# A nanobody against an alphaproteobacterial pyrophosphokinase

The starting design was a 113-residue nanobody modelled against one helix, and its neighbouring loops and strand, in 2-amino-4-hydroxy-6-hydroxymethyldihydropteridine pyrophosphokinase from Alphaproteobacteria. Every structure and outcome here was computed, and none was measured.

Target: MSLIALGSNLPGPGGSPRETVTAALEALPAQGIRVVACSAWYRSAPVPPSDQPWFVNGVARVAGPPDLTPADLLARLHAVEAAFGRRRDGTRNAARTLDLDLLDVEGRVLREGAPLLPHPRLTERAFVLLPLADVAPDWRHPVTGRSVSALIADLGPLTGIERMAADGKAPAS

Starting binder: QVQLQESGGGLVQAGGSLRLSCAASGNTSSINAMGWYRQAPGKEREFVAAIFRRGFTLYADSVKGRFTISRDNAKNTVYLQMNSLKPEDTAVYYCASLLYDYWGQGTQVTVSS

The two are predicted to dock like this:
């Protein structure tokens, strides 16, 4: 079981951030990545706090070709990001047309190089853990054995995040 | 249910052009991305091109600059304009939805040298 996170907080060639992450799911098969399941979409405030627009986030369960390495899977995700106009110019924490992150590949633990697995920051992120619970409620952290529900509880009160309706319009401000 | 019907395949000389069409019928409102895959004899099916409802397009590296995908939303039809055809483009071409498992029956394209 492989898990990826999707995020966007800028309009792109797919349209709004919601339309962009939806289009990214549909682009994965062009890279030989089959989508097995996808979470609801969530709106989330930027982390760290900033004036950037809110993100739309989700998590998908995916399957690649047999014998695909984590590095090859990551390279294919980067190809989808590039097709959506992401630039890798060294600017950190900038607003993004599309972010695709690799969270877990069959429970593997990779502590060096790229990718790091499981994603080193997934346990700190409500915008990852909440949609992760939608698609993999029985998932356990491969290092600690902690369940998704326990990891969510560790975050304490959740603010700056909300589950979107199926038709996904931003609330009026 | 969605039905996809390809047309426009045939025999063409290398360097020539061909235009494929894919007409979609049925409940197409849920389909955002449609495109083309191809399969040569003895090879695995491979992605060729896709177009999204809002006009965003994707292409395999092997066809970039030679093939152009387009759609006519009023006719629920997707087109693949294939220029500068090469013998290695010979395959059965399938129209498909990218995310949902709807496939056409395929149309043969043969490029002779």
């Amino acid at each position: 079981m492989s898990l990826i996170a999707l995020g966007s907080n800028l309009p792109g060639p797919g349209g709004s951030p919601r339309e962009t992450v939806t289009a990214a799911l549909e682009a994965l098969p062009a890279q030989g990545i089959r989508v097995v399941a996808c979470s609801a979409w969530y709106r989330s405030a930027p982390v760290p706090p900033s004036d950037q627009p809110w993100f739309v986030n989700g998590v998908a369960r995916v399957a690649g070709p047999p014998d695909l390495t984590p590095a090859d899977l990551l390279a294919r995700l980067h190809a989808v990001e590039a097709a959506f106009g992401r630039r890798r110019d060294g600017t950190r924490n900038a607003a993004r047309t599309l972010d695709l992150d690799l969270l877990d590949v069959e429970g593997r633990v990779l502590r060096e190089g790229a990718p790091l697995l499981p994603h080193p920051r997934l346990t700190e992120r409500a915008f990852v853990l909440l949609p992760l619970a939608d698609v993999a409620p029985d998932w356990r952290h491969p290092v600690t054995g902690r369940s998704v529900s326990a990891l969510i509880a560790d975050l304490g009160p959740l603010t700056g995040i909300e589950r979107m309706a199926a038709d996904g319009k931003a609330p009026a401000s | 249910q969605v039905q996809l019907q390809e047309s426009g395949g045939g025999l063409v000389q290398a360097g020539g052009s061909l235009r494929l069409s894919c007409a979609a019928s049925g409940n197409t409102s849920s389909i955002n991305a449609m495109g083309w895959y191809r399969q040569a004899p003895g090879k695995e099916r491979e992605f060729v091109a896709a177009i999204f409802r809002r006009g965003f397009t994707l292409y395999a590296d092997s066809v970039k600059g030679r093939f152009t995908i387009s759609r006519d939303n009023a006719k629920n039809t997707v087109y693949l304009q294939m220029n500068s055809l090469k013998p290695e483009d010979t395959a059965v071409y399938y129209c498909a939805s990218l995310l949902y498992d709807y496939w056409g029956q395929g149309t043969q394209v043969t490029v002779s040298s």

Numbering is sequential along each chain, rather than by an antibody scheme. The binder's CDR1 and CDR3 met target Glu26, its framework Phe47 rested on target Ala30, and CDR2 spanned the helix and the loop around target Pro13. Each step edited the binder and was compared with the baseline, the best design so far.

## Along the target helix

Step 1 combined Asn32Ile and Asp101Lys. Asn32 had hydrogen-bonded to target Glu26, while Asp101 had no stable contact. With these edits, the binder was predicted to bind far less avidly. No reliable pose emerged, possibly because isoleucine could not replace the hydrogen bond.

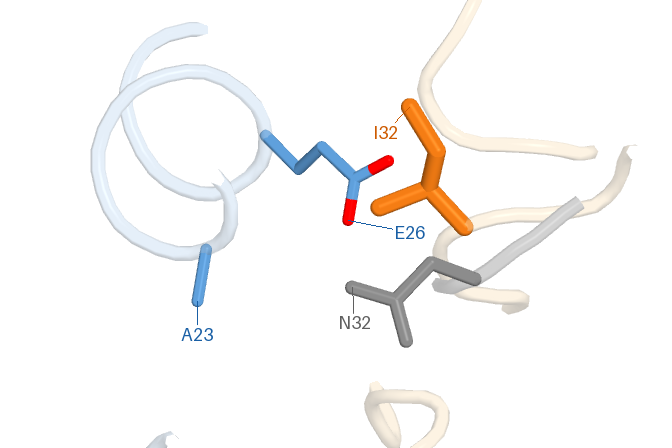
Asn32Ile laid onto the baseline pose near target Ala23 and Glu26, with the old side chain gray, the new one orange and target residues blue. Here and below, any dashes link polar atoms that lie close in one sampled model; the text follows the consensus of the predictions, so the two can differ.

Step 2 paired Asn32Ile with Phe56Leu. Besides Asn32's bond to target Glu26, this involved a ring that had lain against target Pro13, Ala83 and Phe84. The predicted effect on affinity was detrimental. The binder's placement became uncertain, perhaps because two anchors changed at once.

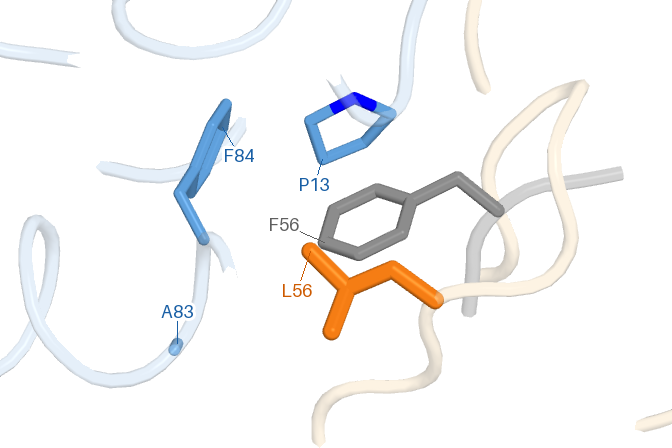
Phe56Leu beside target Pro13, Ala83 and Phe84.

Step 3 made Ala33His and Phe52Leu. Ala33 had grazed target Glu26, and Phe52 had covered target Ala23, Glu26 and Ala27. Once edited, the binder was expected to bind much more loosely. It found no dependable pose; histidine may have crowded the helix, or leucine covered too little of it.

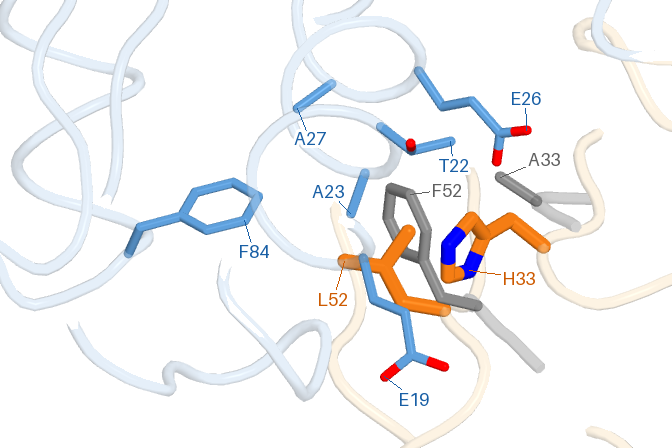
Phe52Leu and Ala33His with target Glu19, Thr22, Ala23, Glu26, Ala27 and Phe84.

Step 4 made Arg54Gly and Phe56Leu. Arg54 had formed a salt bridge with target Glu19, and Phe56 had met target Pro13, Ala83 and Phe84. This form was predicted to grip far less tightly. Its pose was unresolved, plausibly because glycine removed a charge and loosened CDR2.

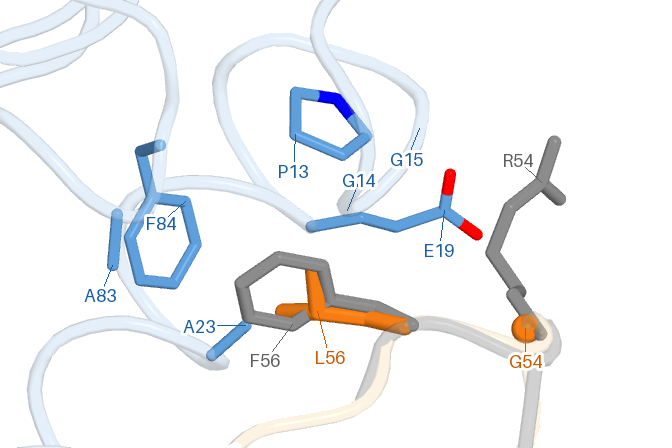
Phe56Leu and Arg54Gly laid onto the baseline pose near target Pro13, Gly14, Gly15, Glu19, Ala23, Ala83 and Phe84.

## Around target Glu26

Step 5 made Asn32Ile and Ala33Ser, replacing a hydrogen-bond partner of target Glu26 and a neighbour that had only brushed it. The computed effect on binding was strongly negative. Serine can bond to a carboxylate, but no trustworthy pose showed whether it did.

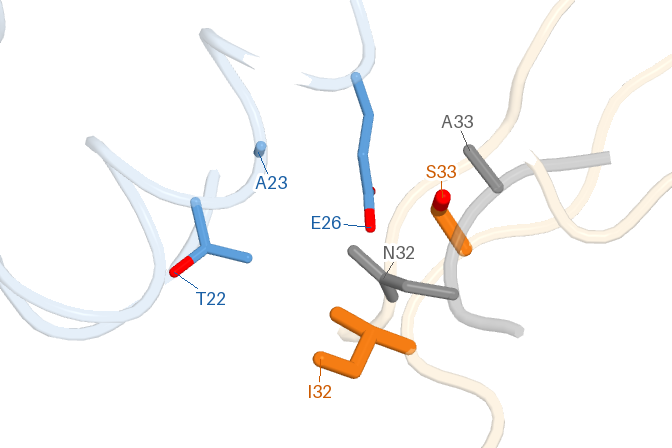
Asn32Ile and Ala33Ser near target Thr22, Ala23 and Glu26.

Step 6 made Phe52Met and Leu99Tyr. Phe52 had covered target Ala23, Glu26 and Ala27, and Leu99 had sat against target Glu26 and Val35. With both edits, predicted binding was far weaker. The model could not place the binder securely; tyrosine may have been too bulky, or methionine too flexible.

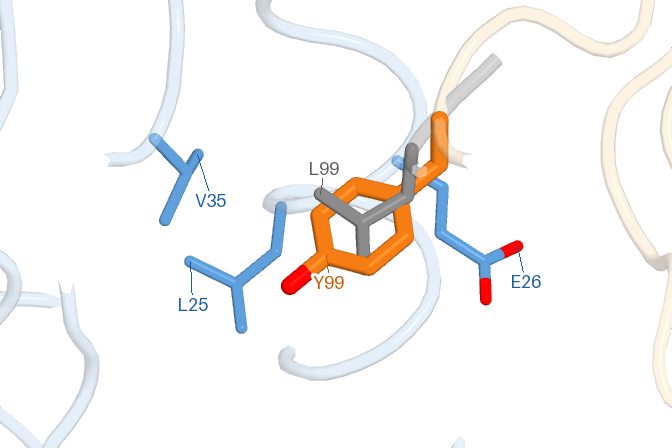
Leu99Tyr beside target Leu25, Glu26 and Val35.

Step 7 made Ala33Ser and Leu98Gly. Both old residues had touched target Glu26 lightly, and Leu98 had also skimmed target Pro29. The expected effect on affinity was beneficial, and this became the baseline. Ser33 hydrogen-bonded to Glu26 through both backbone and side chain, Gly98 remained marginal, and binder Leu99 reached target Leu25. Removing leucine's bulk may have let the serine settle against the helix.

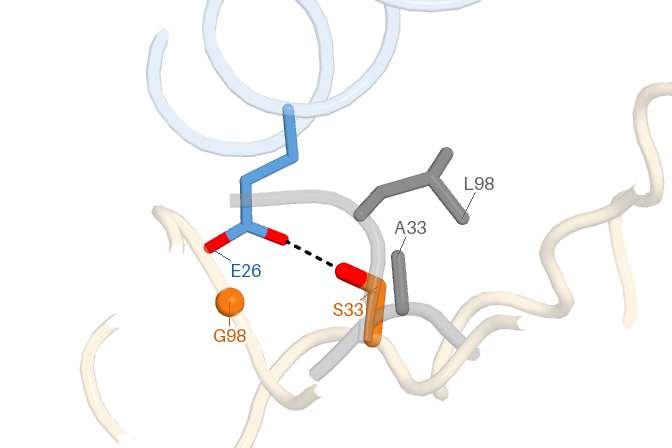
Ala33Ser and Leu98Gly around target Glu26.

Step 8 repeated Asn32Ile and Asp101Lys on this baseline. Asn32 had touched target Thr22 and bonded to target Glu26; Asp101 still had no steady partner. Once edited, the binder was predicted to bind more tightly, and both edits were carried forward.

Ile32 lay across target Glu19, Thr22 and Ala23, while Lys101 made no lasting contact. Binder Arg54 exchanged its Glu19 salt bridge for contact with target Pro13, and binder Leu58 and Tyr100 reached target Ala30 and Arg34, respectively. Ser33 had probably freed position 32 from bonding to Glu26, although step 5 suggested that Gly98 or Lys101 was also needed.

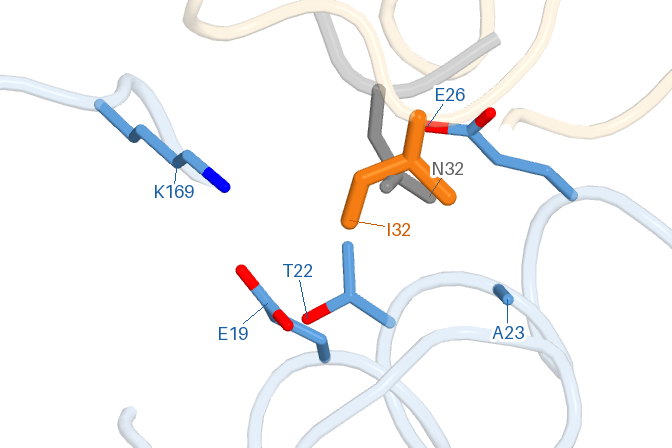
Asn32Ile with target Glu19, Thr22, Ala23, Glu26 and Lys169.

## CDR1 and its neighbouring contacts

Step 9 made Ile32Ser and Lys101Asp. Ile32 had covered target Glu19, Thr22 and Ala23, and Lys101 had lacked a partner. This form was expected to grip much less tightly. Ser32 bonded to target Glu26, but Ser33 lost its backbone bond there. Binder Arg54 displaced Arg53 as Glu19's salt-bridge partner, and binder Phe47 left target Pro29. The new hydrogen bond apparently could not repay the lost packing, though the charge reversal may have contributed.

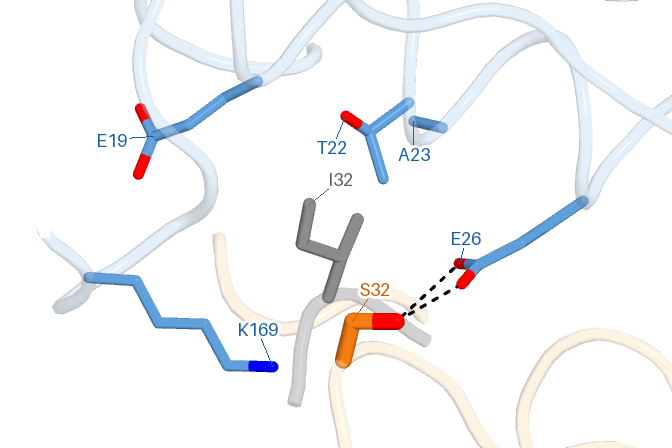
Ile32Ser with target Glu19, Thr22, Ala23, Glu26 and Lys169.

Step 10 made Ser33Ala and Tyr100Asn. Ser33 had bonded to target Glu26; Tyr100 had lain against target Pro29, Arg34 and Val35, bonding to Val35's backbone. The predicted effect on binding was negative. The pose shifted, Ala33 merely rested against Glu26, and Asn100 kept only Pro29. Binder Leu99 gained a backbone bond to Glu26, but the missing hydroxyls and ring probably cost more.

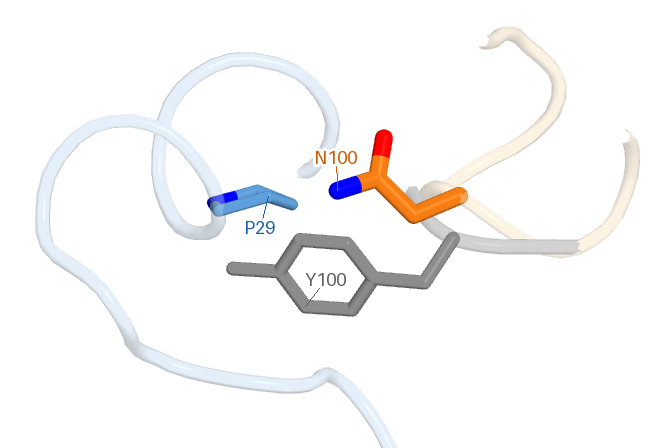
Tyr100Asn beside target Pro29, with the old binder laid onto the new pose.

Step 11 made Ile32Ser and Arg54Gly. Ile32 had covered target Glu19, Thr22 and Ala23, and Arg54 had leaned on target Pro13. With these edits, the binder was predicted to bind far less avidly. No convincing pose remained, consistent with losing packing on both helix and loop.

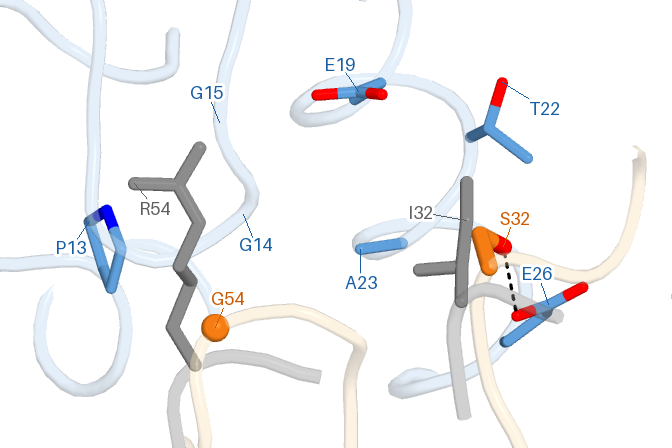
Ile32Ser and Arg54Gly near target Pro13, Gly14, Gly15, Glu19, Thr22, Ala23 and Glu26.

Step 12 made Ile32Leu and Ser33Asn, replacing the residue over target Glu19, Thr22 and Ala23 and the one bonded to target Glu26. The computed effect on affinity was strongly detrimental. Leu32 held no stable contact, and Asn33 bonded to Glu26 without the backbone bond. Binder Leu99 gained a backbone bond to Glu26 but left target Val35, while Tyr100 lost its Arg34 contact and Val35 bond. Leucine's different branching or asparagine's extra size may have unseated the binder.

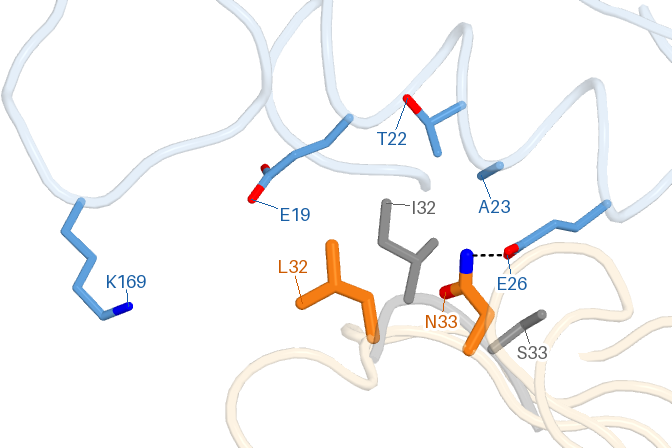
Ile32Leu and Ser33Asn with target Glu19, Thr22, Ala23, Glu26 and Lys169.

## CDR2 and the target's Pro13 loop

Step 13 made Phe52Ile and Phe56Leu. Phe52 had covered target Ala23, Glu26 and Ala27, and Phe56 had met target Pro13 and Phe84. Once edited, the binder was expected to bind more tightly, and it became the baseline.

Ile52 touched target Pro13, Ala23 and Phe84, and Leu56 kept both of its predecessor's contacts. Binder Arg54 gained a backbone-to-backbone hydrogen bond with Pro13, and Leu99 a backbone bond to Glu26. The smaller side chains probably let CDR2 sit closer. Phe56Leu had appeared in two losing pairs, so its value may have depended on its surroundings.

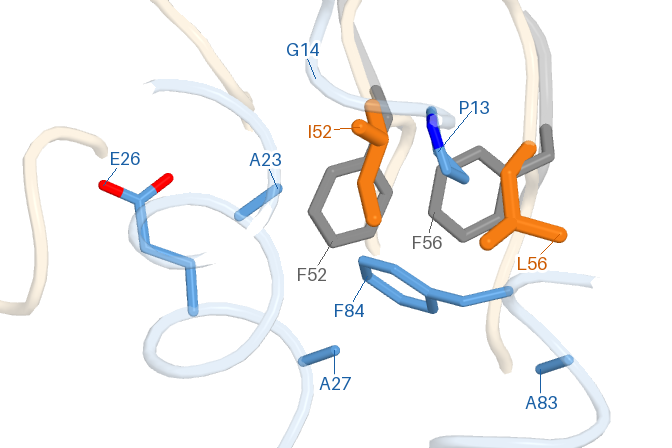
Phe52Ile and Phe56Leu with target Pro13, Gly14, Ala23, Glu26, Ala27, Ala83 and Phe84.

Step 14 made Arg54His and Leu58Tyr. Arg54 had bonded to target Pro13 and lain along Pro13 and Gly15; Leu58 had covered target Ala27 and Ala30. This form was predicted to grip far less tightly. The pose became unreliable, perhaps because one or both rigid rings fitted poorly.

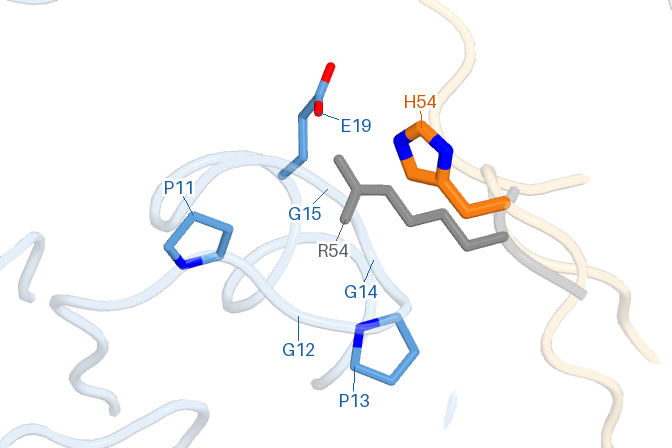
Arg54His near target Pro11, Gly12, Pro13, Gly14, Gly15 and Glu19.

Step 15 made Ile52Ala and Arg53Lys. Ile52 had met target Pro13, Ala23 and Phe84, while Arg53 had bonded to target Gly14's backbone and formed a salt bridge with target Glu19. The expected effect on binding was strongly negative. Ala52 only grazed Gly14, and Lys53 kept just the salt bridge. Binder Arg54 let go of Pro13, and Ser33 lost its backbone bond to Glu26. Alanine likely left a gap, and lysine lacked arginine's spread of hydrogen-bond donors.

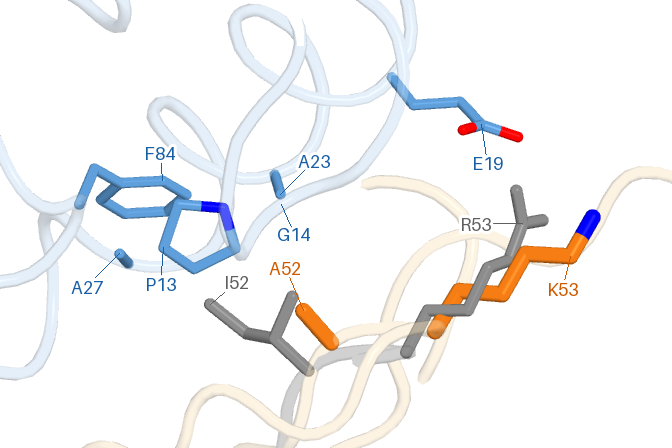
Ile52Ala and Arg53Lys with target Pro13, Gly14, Glu19, Ala23, Ala27 and Phe84.

## The whole interface

The best design came from step 13 and carried Asn32Ile, Ala33Ser, Phe52Ile, Phe56Leu, Leu98Gly and Asp101Lys. It had a confidently modelled interface and was predicted to bind far better than the start.

Final binder: QVQLQESGGGLVQAGGSLRLSCAASGNTSSIISMGWYRQAPGKEREFVAAIIRRGLTLYADSVKGRFTISRDNAKNTVYLQMNSLKPEDTAVYYCASGLYKYWGQGTQVTVSS

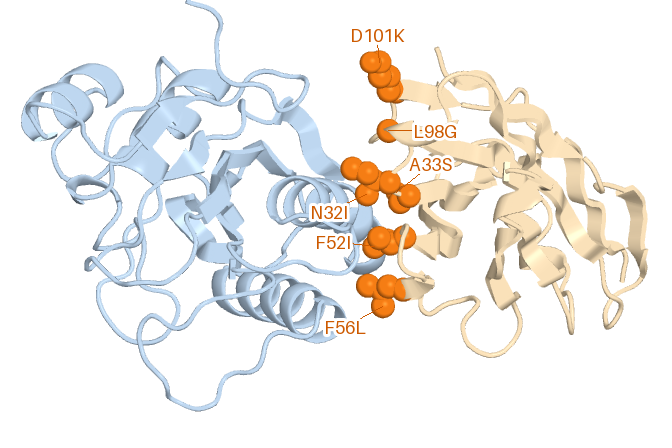
The final complex, with the target pale blue, the binder pale orange and side chains differing from the start as orange spheres.

Edits always came in pairs, so individual preferences remained inferences. The predictions favored a small hydrogen-bond donor, Ser33, at target Glu26, with glycine at binder position 98 and the branched Ile32 over target Thr22 and Ala23. They favored medium aliphatic side chains, Ile52 and Leu56, against target Pro13 and Phe84, and arginines at 53 and 54 to engage target Glu19 and the loop backbone. Binder Leu58 covered the helix's alanines, while Leu99 and Tyr100 held target Val35 and its surroundings. Contacts did not explain any role for Lys101.

The predictions disfavored pairs that shrank binder positions 32, 54 or 100, cut 52 to alanine, enlarged 33 beyond serine, or put tyrosine at 58 or 99. Above all, they favored adding nonpolar contact along the helix once target Glu26 had a secure hydrogen-bond partner.